The target is a sigma-70 family RNA polymerase sigma factor from Pontibacillus.

Target sequence: MKKKRSLDDYYEAYAQDVYRYLLFLSKDVETVKDCLQETFFRAYLHVEELSDEKVKPWLFRVARNVWIDYKRKNSRVHPYDGIFDQEDTKALLPIDALLVKERLQTTLTHIEQLSDQQKQAIVLVGIHELSQAEAASVLGISPGHLRIVLFRARKALRQKEREIEDG

Starting nanobody, numbered sequentially: EVQLVESGGGVVQPGGSLRLSCVASRINFANAFMAWYRQTPGNQRDWLATIDDDGGTIYADSVKGRFTVSRDNAKNTVYLQMNSLRPEDTALYYCRDLIYMYWGQGTLVTVSS

Predicted starting complex, target first:
Amino acid sequence: MKKKRSLDDYYEAYAQDVYRYLLFLSKDVETVKDCLQETFFRAYLHVEELSDEKVKPWLFRVARNVWIDYKRKNSRVHPYDGIFDQEDTKALLPIDALLVKERLQTTLTHIEQLSDQQKQAIVLVGIHELSQAEAASVLGISPGHLRIVLFRARKALRQKEREIEDG
Amino acid sequence: EVQLVESGGGVVQPGGSLRLSCVASRINFANAFMAWYRQTPGNQRDWLATIDDDGGTIYADSVKGRFTVSRDNAKNTVYLQMNSLRPEDTALYYCRDLIYMYWGQGTLVTVSS
Repeated sequence: MKKKRSLDDYYEAYAQDVYRYLLFLSKDVETVKDCLQETFFRAYLHVEELSDEKVKPWLFRVARNVWIDYKRKNSRVHPYDGIFDQEDTKALLPIDALLVKERLQTTLTHIEQLSDQQKQAIVLVGIHELSQAEAASVLGISPGHLRIVLFRARKALRQKEREIEDG
Repeated sequence: EVQLVESGGGVVQPGGSLRLSCVASRINFANAFMAWYRQTPGNQRDWLATIDDDGGTIYADSVKGRFTVSRDNAKNTVYLQMNSLRPEDTALYYCRDLIYMYWGQGTLVTVSS
């Protein structure tokens, strides 16, 4: 008889990863908290309607869509808040505090300079350890397309590291 | 925006069978999680079945063994095959996308003599 996981089990297992992903996308802690709450509210409503092994990739896909919807609704409201959030974002972010190591913070800074699709691909595969197929599903692209995106992202990161070494 | 259109509803006698279809547009259907629900008057919509992006399925206990969900990614279509129908299966049937949370308009199934 297979063990049935509860919503509390999924929250404990994945909430921190979803939080870090949303913080990477938004940089605004209050937006991230709102999106995290909505994501897990949908999990509360639907977790029994999903197979256990599909809950993690589903949570990331829902979180991304919740954030996209939030960003669209609030784009006209945040020009002032965006300026403050950028200044606060340059300081120690909650994700930077969670990822303690200086080398990781430097890598995250370089990742921030990639295109949005490249950033999300690197984060989903490299930090959140999704398979390439799972990450492609989250982004709504083919696995072949994801491999190209990852190749280009890694190439761009290598070029950024060379520029720092030469300077 | 996502658009979901159900079809295949109708009147059928007890013990009969019916196949519902739901055609999705403006969605990456191959990556979609699709589900079927039903609703009787005055009640909330009840979940029946889900088919994930890999074709894996799960069912509510009330329909397990009688209903089968399937998908055809080439046609952007999810199906619900309903067998051994009972008067209690009379309802408005909806498909839903579980990523973007869009509903279809519903298709009516009536099981009566």

Every structure and every effect on binding described here comes from computation, not experiment.

Problem: Rate Asn28Ser/Ile58Arg in the binder: does it help, hurt, or make no difference?

Solution: It helps predicted binding, and both substitutions carry forward. In CDR2, Ile58 packs against target Leu50. Arg58 keeps that contact, adds packing on target Glu49 and hydrogen-bonds to the backbone of Glu48, despite a like charge nearby at Lys4. Binder Leu98 also gains contact with target His46. Position 28 in CDR1 has no steady contact either way, so arginine's long reach and polar tip are the likelier explanation.

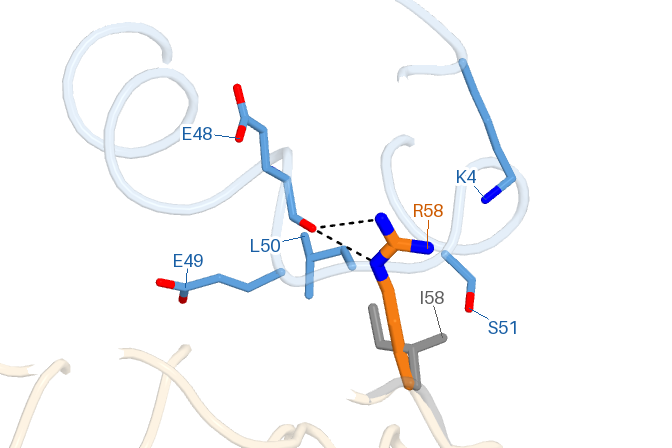
Ile58Arg near target Lys4, Glu48, Glu49 and Leu50, with the old side chain gray, the new one orange and target residues blue. In every panel, a dashed line is a polar contact in that particular model; a bond that most other predictions lack is treated as absent in the text.

Problem: Is binding tighter or looser after Asp52Asn/Arg96Ser?

Solution: Looser, the model predicts. Asn52 in CDR2 still packs against target Lys54, but without aspartate's complementary charge. In CDR3, the short Ser96 loses arginine's hydrogen bond to target His46. Either loss could matter.

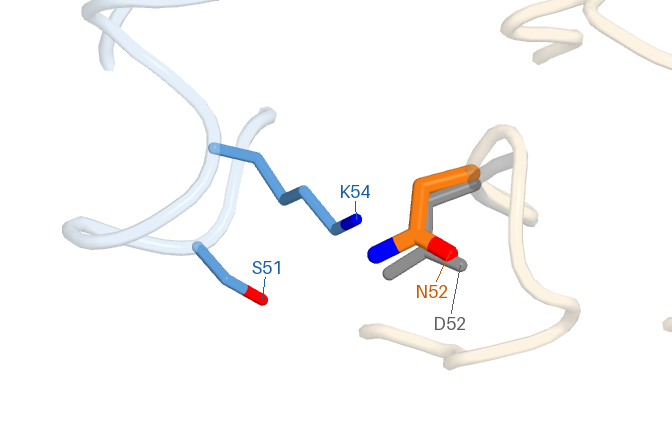
Asp52Asn beside target Ser51 and Lys54.

Problem: How would Phe33Trp/Asp52Arg change the binder's engagement with the target?

Solution: It greatly weakens predicted engagement, leaving no reliable binding pose. Phe33 in CDR1 normally nestles against target Leu50, Lys54 and Trp58. Tryptophan may be too large there, and Arg52 would put a positive charge beside target Lys54, but both explanations are conjecture.

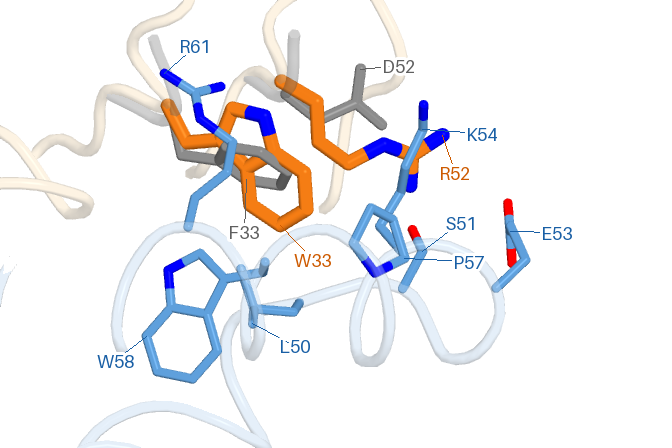
Phe33Trp/Asp52Arg laid onto the earlier pose, near target Leu50, Lys54 and Trp58.

Problem: Can the Leu98His/Met101Lys variant out-bind the best design so far?

Solution: No, its predicted binding falls far short. In CDR3, His98 gains a hydrogen bond to target Glu49 and new packing, but loses leucine's contact with His46 and backbone hydrogen bond to Trp58. Met101 packs against target Arg42 and His46, whereas Lys101 brings a positive charge near Arg42 and Lys73. Repulsion and lost contacts plausibly outweigh the gains, which include binder Ser28 reaching target Gly140.

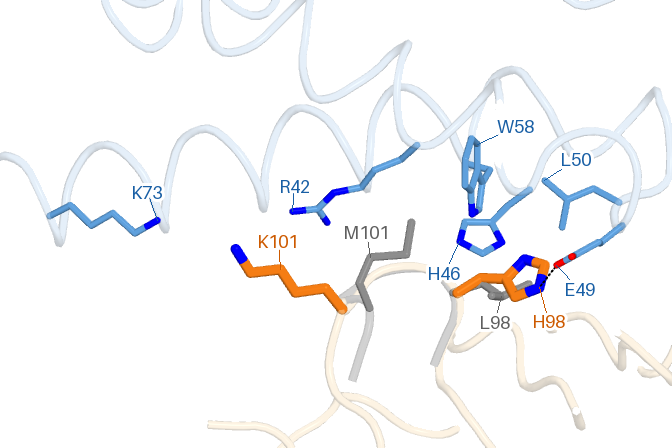
Leu98His/Met101Lys among target Arg42, His46, Glu49, Trp58 and Lys73.

Problem: As far as binding goes, should we keep or toss Ile99Thr?

Solution: Toss it; predicted binding worsens sharply. Ile99 in CDR3 packs against target Trp58 and Arg61, and its backbone hydrogen-bonds to Asn65. Thr99 packs against target Arg61, Val62 and Asn65, and its backbone bonds to Arg42 instead. The smaller, more polar side chain leaves Trp58, suggesting that hydrophobic contact with this ring matters.

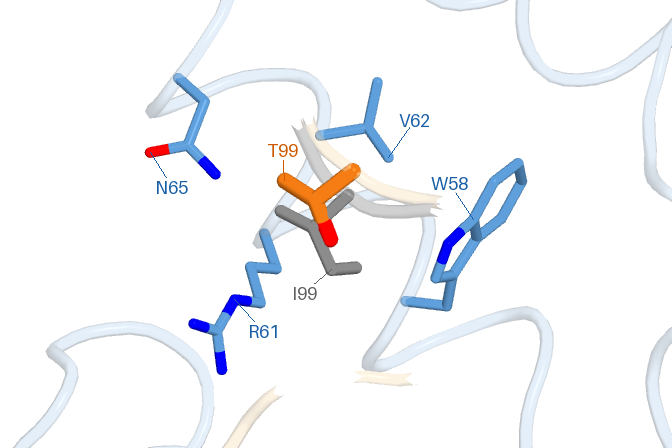
Ile99Thr beside target Trp58, Arg61, Val62 and Asn65.

Problem: How would Thr50Asn/Tyr100Thr change the interaction with the target?

Solution: It would weaken the modelled interaction greatly. Asn50 in CDR2 preserves threonine's hydrogen bond to the target's Glu49 backbone. In CDR3, Tyr100 packs against target Asn65, while Thr100 only grazes Arg42 and Asn65. Binder Phe33 also loses target Lys54, while binder Arg58 gains target Ser51. This variant alone cannot tell us which substitution is responsible.

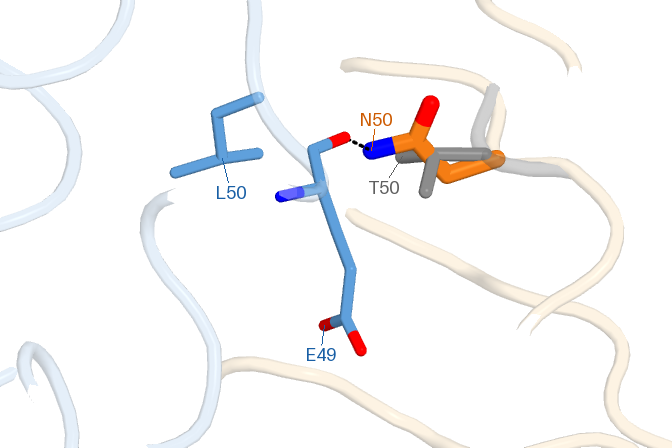
Thr50Asn beside target Glu49 and Leu50.

Problem: Does Asp54Leu/Arg58Leu help, hurt, or make no difference?

Solution: It hurts predicted binding. Asp54 in CDR2 forms a salt bridge with target Lys54, which leucine merely brushes. Leu58 still packs against target Glu49 and Leu50 but cannot supply arginine's hydrogen bond to the Glu48 backbone. Hydrophobic side chains seem poor replacements for these polar links.

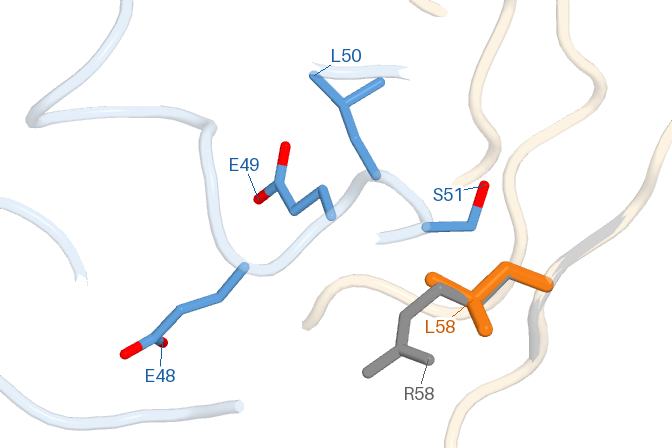
Arg58Leu beside target Glu48, Glu49 and Leu50.

Problem: Tighter or looser binding after Thr50Gln?

Solution: Much looser by prediction, with no trustworthy pose. Thr50 hydrogen-bonds to the target's Glu49 backbone. Glutamine can donate hydrogen bonds too, but may be too long for this close approach.

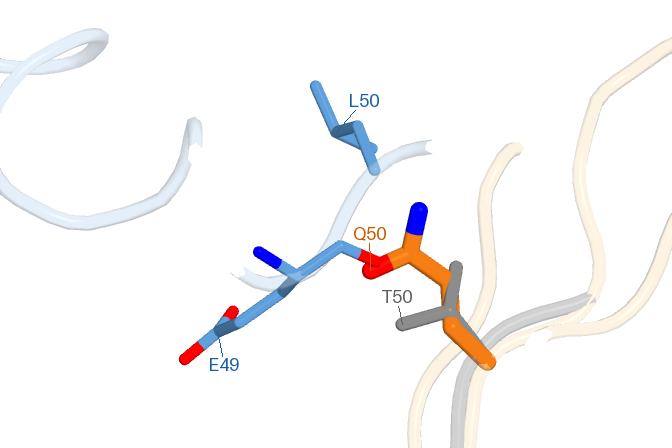
Thr50Gln laid onto the earlier pose, beside target Glu49 and Leu50.

Problem: What does Tyr100Thr alone do to the binder's engagement?

Solution: It strengthens predicted engagement and joins the best design so far. Threonine makes only glancing contact with target Asn65, where tyrosine packs, so the contacts do not explain the gain. The result does point to Asn50 as the liability in the earlier pair, even though it kept its hydrogen bond.

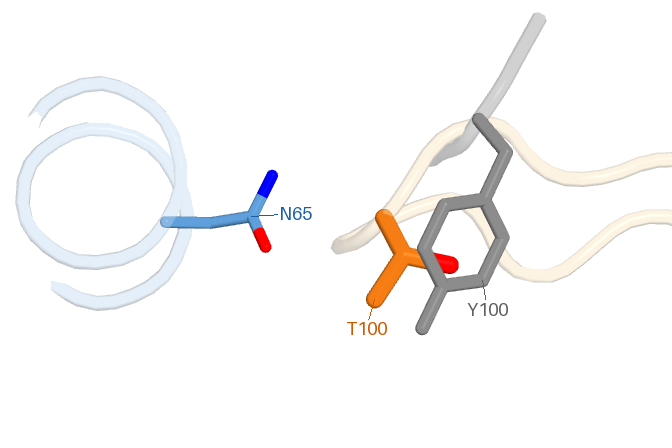
Tyr100Thr beside target Asn65.

Problem: Can Leu98Phe out-bind the best design so far?

Solution: No, it falls far short in the model. Phe98 retains the backbone hydrogen bond to target Trp58 and packs against His46, Glu49 and Leu50. However, the binder's framework Tyr37 loses its packing on target Glu49, and binder Ile99 loses its backbone bond to target Asn65. The ring appears to make its contacts at its neighbors' expense.

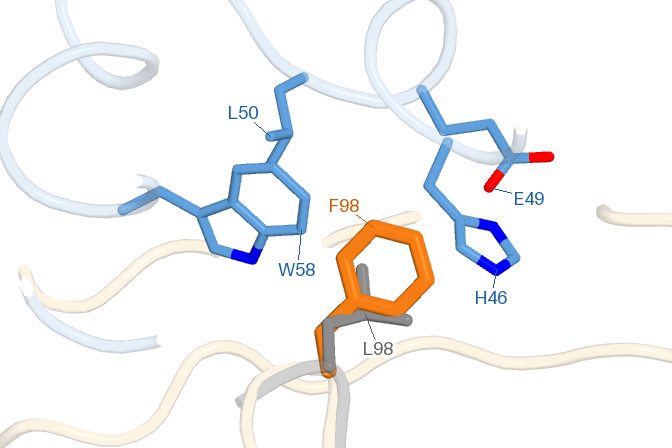
Leu98Phe among target His46, Glu49, Leu50 and Trp58.

Problem: Keep or toss Phe33Tyr/Ile99Leu?

Solution: Toss it; computed binding is far worse. Tyr33 still packs against target Leu50, Lys54 and Trp58. Leu99 still packs against target Trp58 and Arg61 and keeps the backbone bond to Asn65. Unchanged contacts cannot explain the drop, though a buried hydroxyl or altered branching might spoil a close fit.

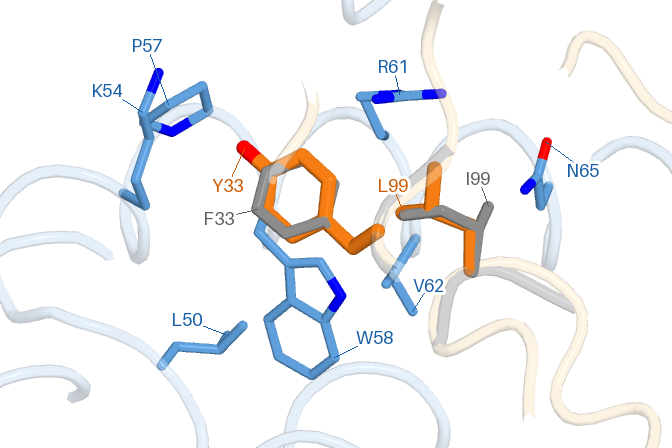
Phe33Tyr/Ile99Leu near target Leu50, Lys54, Trp58, Arg61 and Asn65.

Problem: How would Asp54Tyr/Arg58Asp change the interaction?

Solution: It is predicted to weaken it greatly. Tyr54 trades the salt bridge to target Lys54 for contacts with Ala133 and Pro143. Asp58 loses arginine's hydrogen bonds to the target's Glu48 and Leu50 backbones, bonding to Ser51 instead. Binder Asp58 and Asp52 now pair with target Lys54, but binder Phe33 and Asp53 lose it, and binder Ile99 leaves target Trp58. The new salt bridges apparently cannot compensate for this rearrangement.

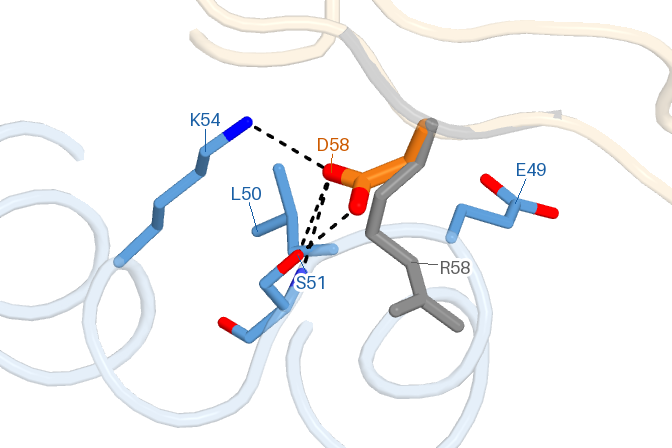
Arg58Asp beside target Leu50, Ser51 and Lys54.

Problem: Rate Asp53Pro/Arg96Lys: helpful, harmful, or neutral?

Solution: Helpful for predicted binding, and both substitutions carry forward. Pro53 in CDR2 gives up aspartate's salt bridges to target Lys54 and Arg61 and has no steady contact. Arg96, which in the current model bonds to the target's Ile127 backbone, gives way to a lysine that hydrogen-bonds to target His46. Binder Ile99 gains packing on target Asn65. Lysine may suit His46 better, or proline may stiffen its loop; the pair does not separate these possibilities.

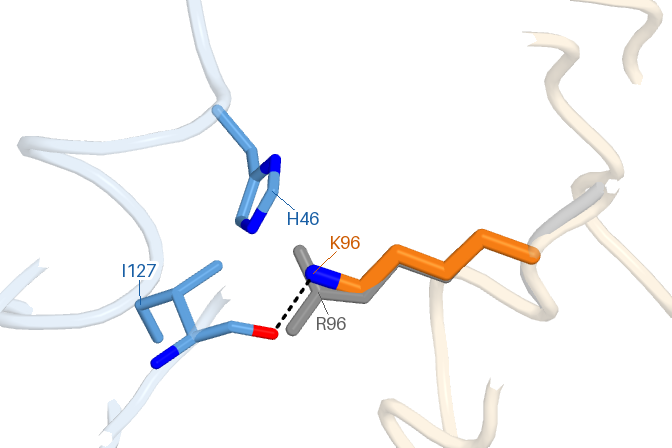
Arg96Lys near target His46 and Ile127.

Problem: Is binding tighter or looser after Lys96Gln/Leu98Tyr?

Solution: Far looser, according to the prediction. Gln96 scarcely reaches target His46, losing lysine's hydrogen bond. Tyr98 retains leucine's contacts and adds a hydrogen bond to target Glu49, but binder Tyr37 loses its packing there. As with Phe98, crowding by the ring may contribute.

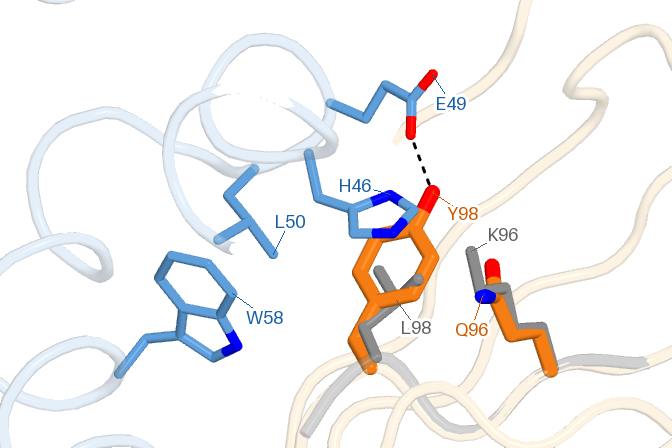
Lys96Gln/Leu98Tyr near target His46, Glu49 and Trp58.

Problem: How would Ile99Leu/Thr100Glu change engagement with the target?

Solution: It severely weakens predicted engagement, and no dependable pose emerges. Ile99 packs against target Trp58, Arg61 and Asn65, while Thr100 only skims target Arg42 and Asn65. Leu99 has now appeared in two poor variants, which makes it suspect, though it is never tested alone.

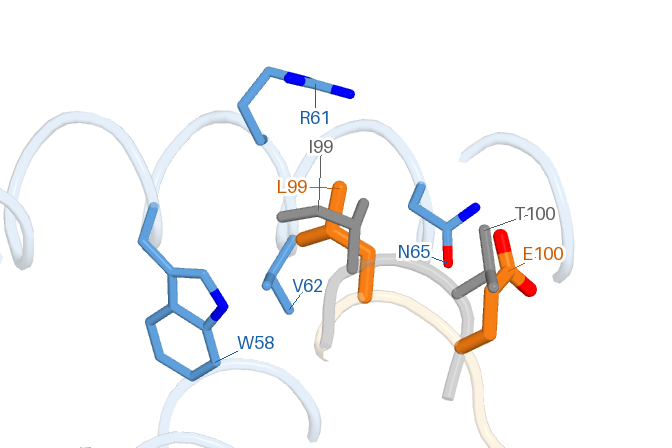
Ile99Leu/Thr100Glu laid onto the earlier pose, near target Trp58, Arg61 and Asn65.

Problem: Can Lys96His/Ile99Gln out-bind the best design so far?

Solution: No, its predicted binding is far weaker, and the model cannot place it with confidence. Histidine may lack lysine's reach toward target His46, and glutamine would put a polar amide where isoleucine covers target Trp58. Both explanations remain tentative.

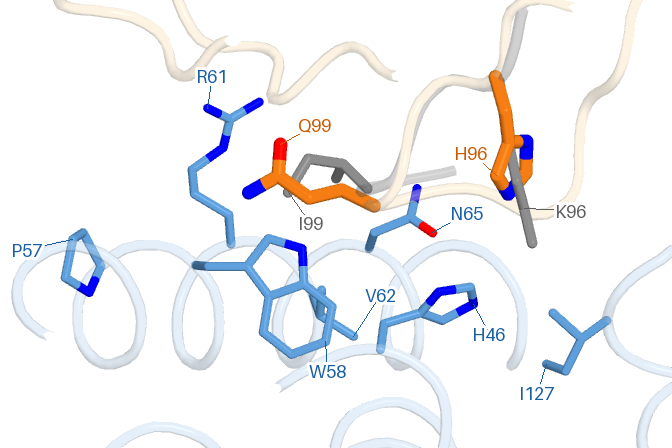
Lys96His/Ile99Gln laid onto the earlier pose, near target His46, Trp58, Arg61 and Asn65.

The best design overall carries Asn28Ser/Asp53Pro/Ile58Arg/Arg96Lys/Tyr100Thr. It has a confidently modelled interface and is predicted to bind far better than the starting nanobody.

Final sequence: EVQLVESGGGVVQPGGSLRLSCVASRISFANAFMAWYRQTPGNQRDWLATIDPDGGTRYADSVKGRFTVSRDNAKNTVYLQMNSLRPEDTALYYCKDLITMYWGQGTLVTVSS

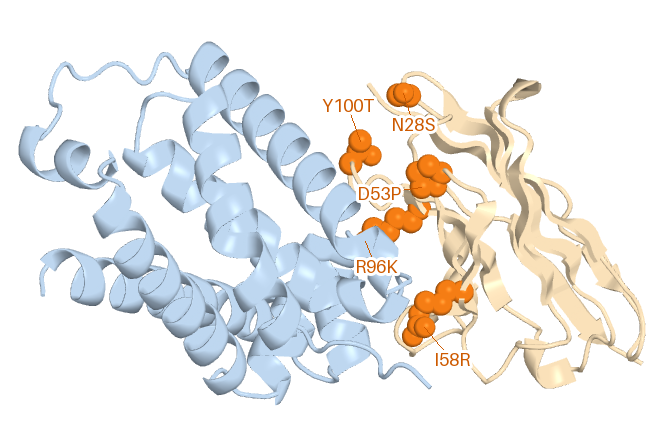
The final complex, with the target pale blue, the binder pale orange and side chains that differ from the start as orange spheres.

What does this target want from a binder? The predictions favor a closely fitted hydrophobic center: binder Phe33 against target Leu50, Lys54 and Trp58, Leu98 against His46, Ile99 against Trp58, Arg61 and Asn65, and an uncharged Met101 against Arg42 and His46.

Around that center, they favor binder Tyr37, Trp47 and a compact Thr50 meeting target Glu49, with aspartates at binder positions 52 and 54 beside target Lys54. Long, basic side chains suit binder positions 58 and 96, reaching the target's Glu48 backbone and His46 respectively. Binder position 100 does better with threonine than tyrosine, and position 53 needs no salt bridge.

The predictions argue against rings at binder position 98, amides at 50 and replacements for Ile99. Less certainly, since these changes come only in pairs, they disfavor larger rings at 33 and positive charge at 52 or 101. Extra contacts appear to be a poor bargain when they disturb the existing fit.